The starting design is a 66-residue minibinder set against a bacterial radical SAM protein, or possibly one domain of it.

Target: MRKSVLHNSGPKVIAWELTRRCALRCKHCRGSARDEAYEGELSTDECKKVIDGIADYVKPVLILTGGEPMTRPDIYELARYAADKGMRVVMAPCGHLITPETARKLKEAGVQCISISIDGSTPGKHDAFRGVEGAYARTMEGLQHAIDVGIQFQVNTTVTKLNVDDLPAILQRAIELGAITFDIFFLVPTGRAGALRDLEISPEQAERALQWAAEMAQTAPIRVKTTCAPHFARIVRQGPKSEAPAARPACHPGAAGNGGHGHAQGHGGKRPVSTGGCMAGQGFVFISHQGILQPCGFLDTASGDLRKADFNFQRAYEESQVFQDLRDHARYEGKCGACEFVHVCGGCRARAYELTGDYLAEEPQCTYIPRRTRPQESTA

Starting design: LDWQELRDNVYDAILYAQENGVDVLSQEEVEEVAVQVLEQIEAGAGRIVKFTVKGKTFTHELPFFN

The binder's first helix lays Trp3 against target Lys12 and Met279, Tyr11 against target His343 and Val344, and Leu15 against target Arg237 and Phe341. Its second helix meets the target's N-terminal loop, while binder Phe64 rests on the loop around target Pro272. All structures and binding effects here are computed, and none has been measured.

Binder Leu25, in the loop between the helices, hydrogen-bonds through its backbone to target His343. What does the replacement L25R do?

Result: The modelled interaction gets stronger, and this design becomes the baseline, the best so far, on which the next trial builds. The pose shifts, and Arg25 hydrogen-bonds to the backbone of target Gly337, Ala338 and Cys339. These bonds probably outweigh the like charge of nearby target Arg372.

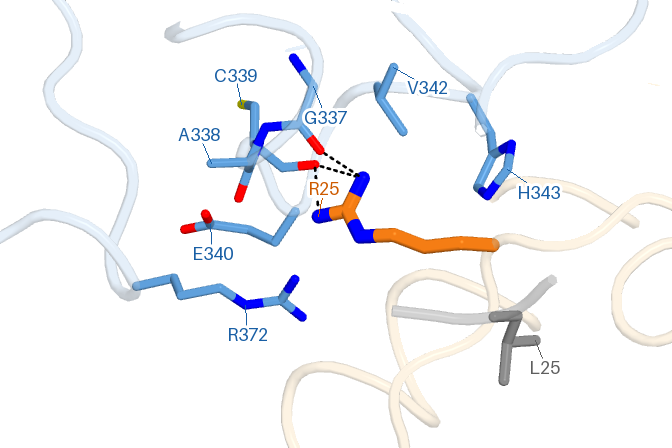
L25R near target Gly337, Ala338 and Cys339, with the old side chain gray, the new one orange and target residues blue. The close-ups each come from a single predicted structure, whose polar contacts are dashed; the text counts only contacts that most of the models share.

Binder Trp3 lies against target Lys12 and Met279, and binder Glu31 hydrogen-bonds to target Ser4 and the Val5 backbone. How do W3L and E31F fare together?

Result: The modelled interaction is much weaker, so both are dropped. Leu3 touches target Ser4 instead, and Phe31 target Leu6. Losing the broad tryptophan ring, the hydrogen bonds, or both could be responsible.

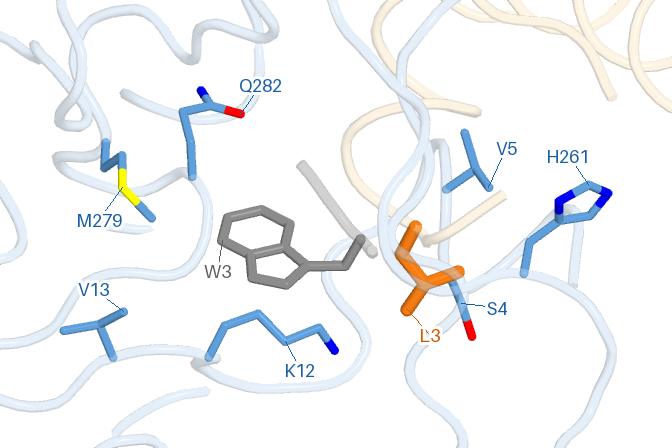
W3L with target Ser4, Lys12 and Met279.

Binder Phe64 now touches target Ala246, Pro272, Val273 and Ser274. What follows from F64L?

Result: The predicted interaction weakens, and Phe64 stays. Leucine finds no lasting contact, suggesting that hydrophobicity alone is not enough to hold this loop.

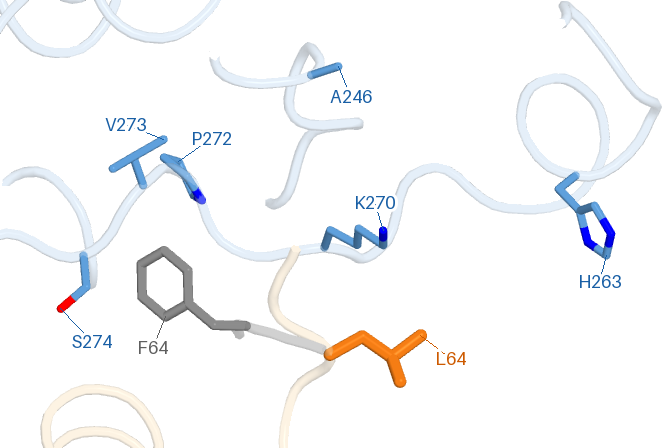
F64L with target Ala246, Pro272, Val273 and Ser274.

Binder Asp8 hydrogen-bonds to the backbone of target Thr275, and binder Gln27 touches target Asp328. What happens with D8E and Q27L?

Result: The pair strengthens the modelled interaction and joins the baseline. The longer Glu8 keeps the backbone bond, adding a salt bridge to target Arg237 and a hydrogen bond to target Ser274. Leu27 touches target Arg2 as well as Asp328. Either replacement, or both, could account for the gain.

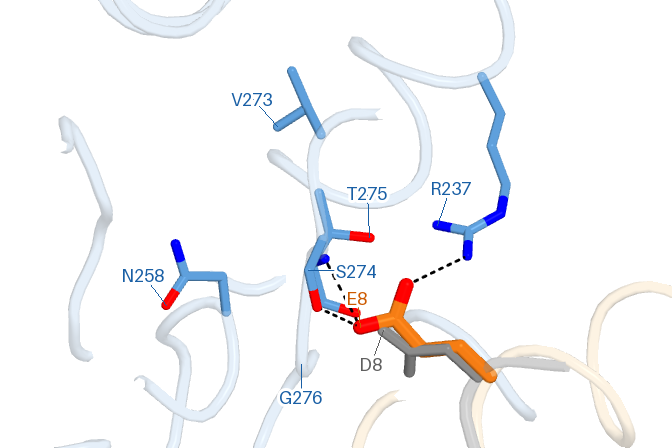
D8E with target Arg237, Ser274 and Thr275.

Binder Leu15 sits against target Glu340 and Phe341. How does L15K compare?

Result: A much weaker interaction is predicted, and Leu15 remains. Lysine still touches target Phe341 but loses Glu340, forming no salt bridge with it. The site probably prefers a nonpolar side chain to a positive charge.

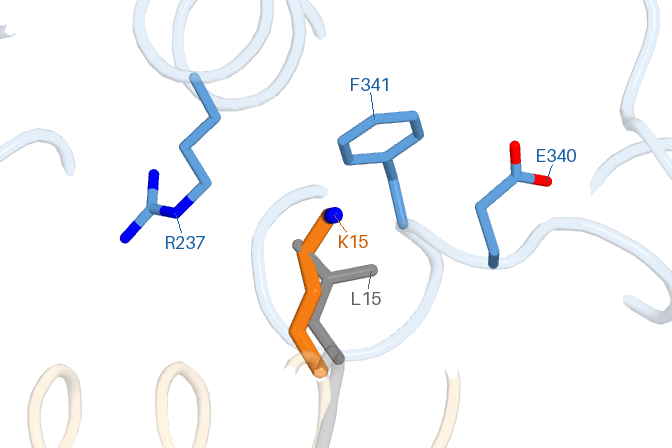
L15K with target Arg237, Glu340 and Phe341.

Near the binder's N terminus, Asp2 leans on target His261. What comes of D2H?

Result: The modelled interaction is about the same, and the baseline stands. Histidine touches the same residue, so this contact does not appear to need an acid.

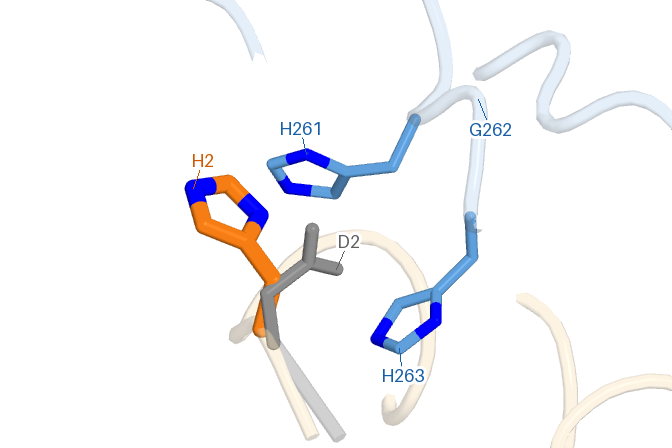
D2H with target His261, Gly262 and His263.

In the current baseline, binder Phe64 rests on target Pro272 and Ser274. What does F64D bring?

Result: The modelled interaction gets weaker, and the replacement is discarded. Asp64 forms a salt bridge with target Lys270, but the pose shifts and binder Arg7 and Glu8 each lose a hydrogen bond. The new charge pair apparently cannot make up for the missing ring.

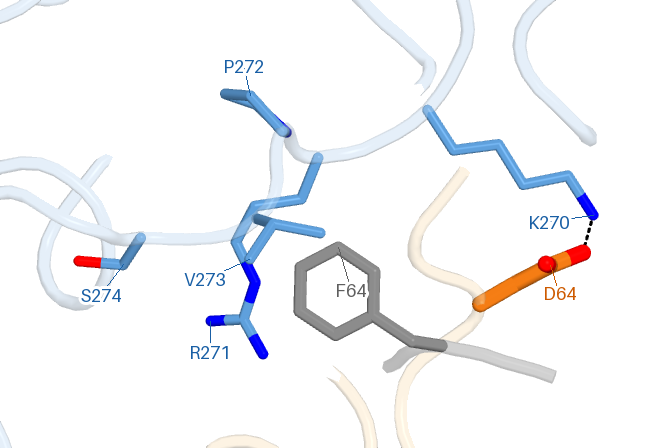
F64D with target Lys270, Pro272 and Ser274.

Binder Glu5, on the first helix, forms a salt bridge with target Arg271. What if E5D shortens it?

Result: Little changes in the predicted interaction, and Glu5 is retained. Aspartate makes the same bridge, so either length seems to serve.

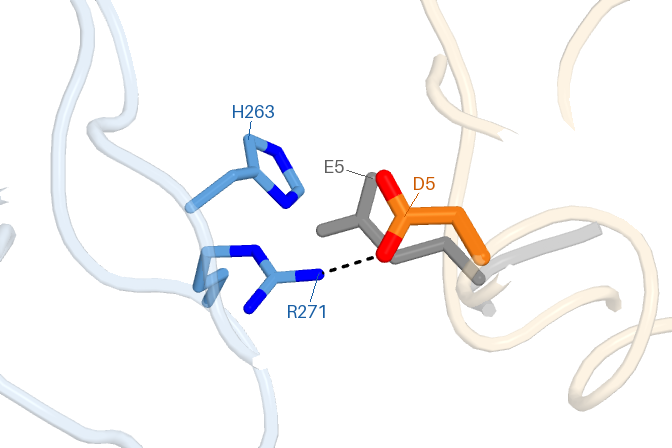
E5D with target His263 and Arg271.

Binder Glu31 lies against target Ser4 and Val5, hydrogen-bonding to both. What is the effect of removing its charge with E31Q?

Result: The modelled interaction holds level, leaving the baseline as it is. Glutamine loses the bond to target Ser4 but keeps the packing and the bond to the Val5 backbone, which suggests that the charge is dispensable.

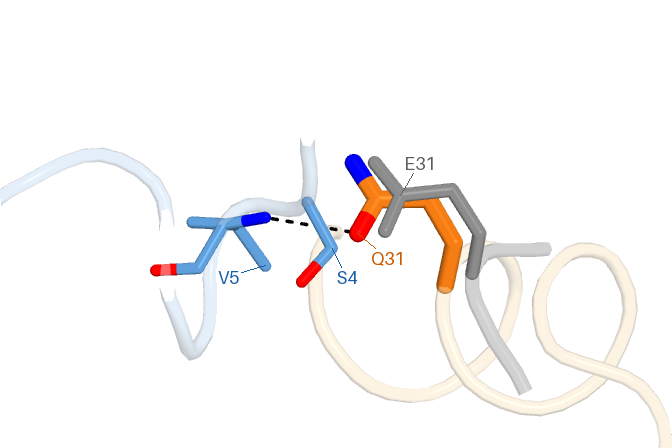
E31Q with target Ser4 and Val5.

How does F64Y do, adding a hydroxyl to the binder ring that touches target Pro272 and Ser274?

Result: The computed interaction is essentially unchanged, and Phe64 stays. Tyrosine still lies on target Pro272. Taken with the leucine and aspartate trials, this points to a preference for an aromatic ring, a common partner for proline.

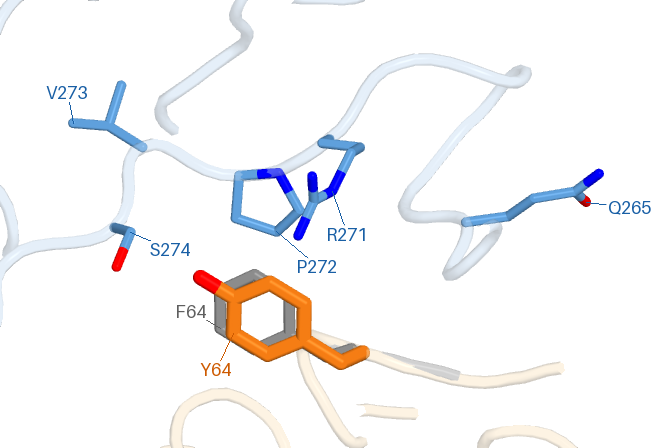
F64Y with target Pro272 and Ser274.

Binder Gln4, on the first helix, only grazes target Gly259, Ser274 to Gly276, and Met279. What happens with Q4F?

Result: The modelled interaction grows stronger, and Phe4 enters the baseline. Its ring settles among target Lys12, Val13, Pro253, Gly254 and Met279, probably filling space that glutamine leaves open. Binder Trp3 gives up target Met279 but gains a hydrogen bond to the backbone of target Leu6.

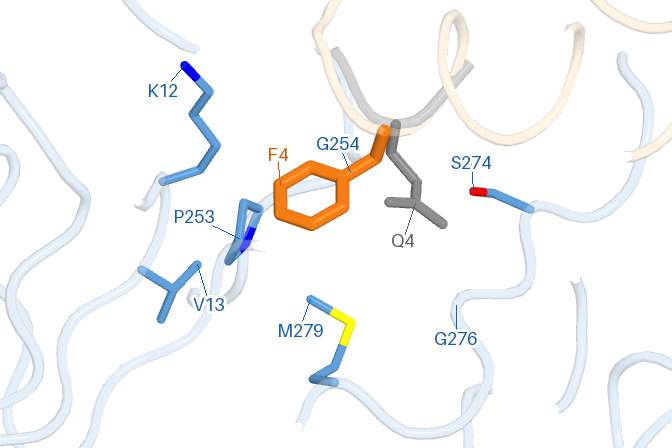
Q4F with target Lys12, Val13, Pro253, Gly254 and Met279.

Binder Tyr11 contacts target Leu6, His343 and Val344, while binder Leu38, on the second helix, meets target Val5. Where do Y11M and L38S lead?

Result: Together they weaken the predicted interaction, and neither is kept. Met11 holds target His343 and Val344 but misses Leu6, and Ser38 still touches target Val5. Reduced nonpolar surface at either position may be the cause.

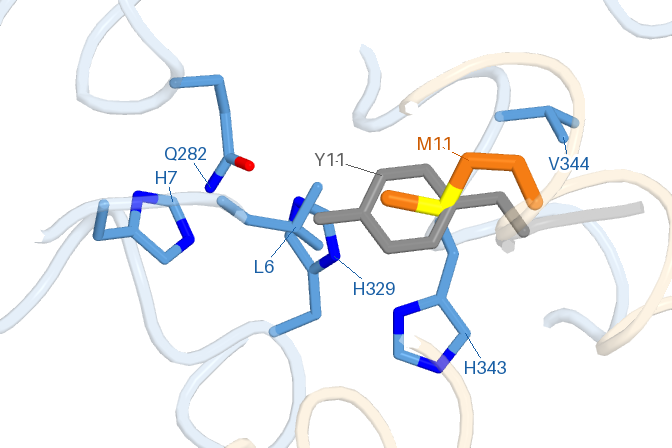
Y11M with target Leu6, His343 and Val344.

With binder Tyr11 on those same partners and binder Leu15 on target Glu340 and Phe341, what do Y11P and L15R do?

Result: The modelled interaction becomes far weaker, and the baseline is retained. Pro11 loses target Leu6, Arg15 brings a positive charge close to target Arg237, and the pose shifts. Proline may distort the helix and arginine may be repelled, but the trial cannot separate the two.

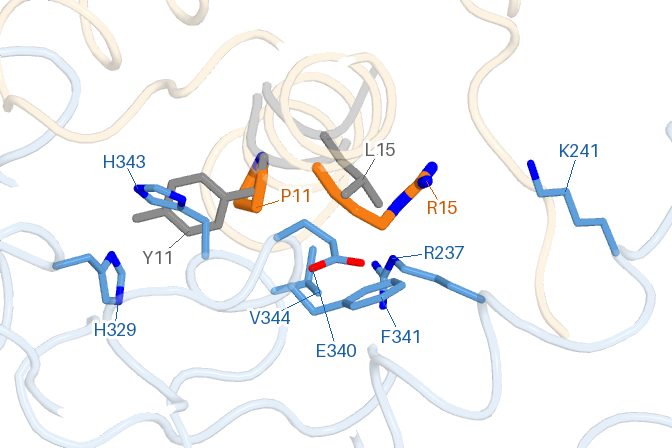
Y11P and L15R with target Arg237, Phe341, His343 and Val344.

Late in the first helix, binder Glu19 hardly reaches target Arg371. How does E19D turn out?

Result: The predicted interaction stays much the same, so Glu19 remains. Asp19 does form a salt bridge with target Arg371, and the contacts do not explain why it brings no gain.

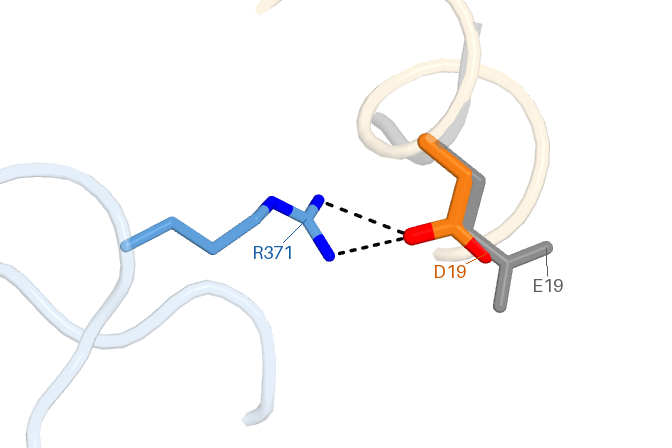
E19D with target Arg371.

Binder Glu8 has a salt bridge to target Arg237, hydrogen bonds to target Thr275 and contact with target Ser274. What follows from E8L?

Result: There is no clear change in the modelled interaction, and Glu8 stays. Leucine touches only target Thr275. The polar contacts therefore seem to add little net benefit, perhaps because binder Asp12 also pairs with target Arg237.

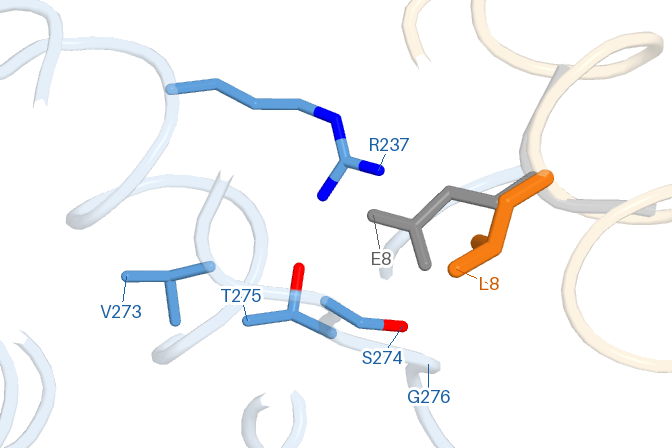
E8L with target Arg237, Ser274 and Thr275.

Binder Val30 just brushes target His343, and binder Glu31 lies on target Ser4 and Val5, bonding to the latter's backbone. What comes of V30A with E31P?

Result: The modelled interaction weakens sharply, and both are set aside. Ala30 has no stable contact, Pro31 only skims target Arg2, and binder Leu27 and Leu38 lose target Arg2 and Val5, respectively. Proline plausibly disturbs the second helix, though the alanine may contribute.

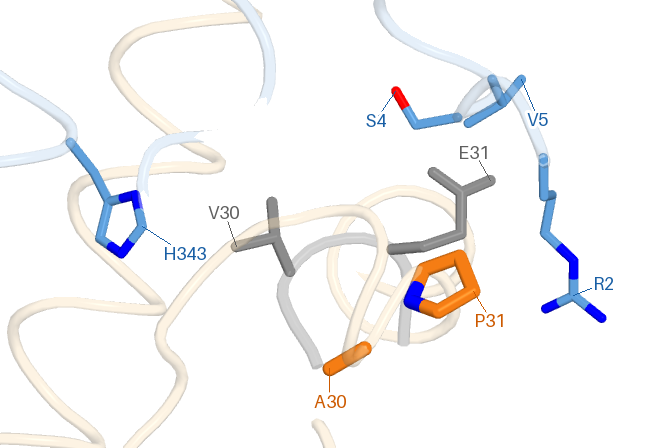
V30A and E31P with target Arg2, Ser4, Val5 and His343.

The best design overall carries Q4F, D8E, L25R and Q27L. Its modelled interaction is much stronger than the starting design's, and its interface is predicted with confidence.

Final design: LDWFELRENVYDAILYAQENGVDVRSLEEVEEVAVQVLEQIEAGAGRIVKFTVKGKTFTHELPFFN

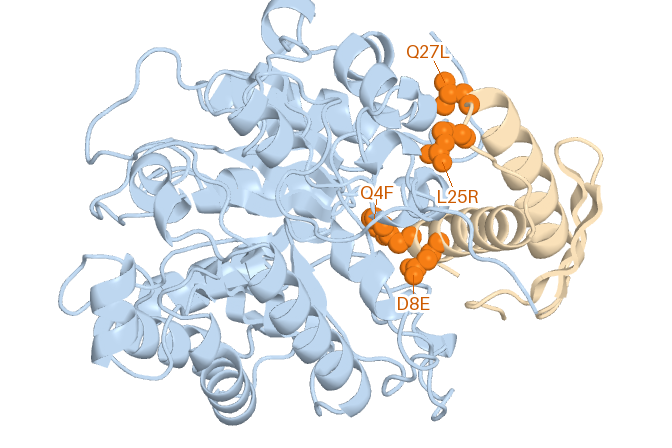
The final complex, with the target pale blue, the binder pale orange and side chains that differ from the start as orange spheres.

Against this target, the predictions favor a first helix with large nonpolar side chains: phenylalanine at binder position 4 beside target Val13 and Met279, and leucine at 15 on target Phe341. Binder Trp3, Tyr11 and Leu38 also look worth keeping, though each is replaced only alongside another residue. In the binder's loops, the predictions favor arginine at 25, bonding to the target backbone around Gly337, and an aromatic ring at 64 on target Pro272. At binder position 31, glutamate or glutamine can bond to the backbone of target Val5.

Binder Glu8 and Leu27 are favored as a pair, although leucine serves about as well at 8, and positions 2, 5 and 19 tolerate the replacements tried. The predictions argue against a positive charge at 15, against losing the ring at 64 and, less directly, against proline within either helix.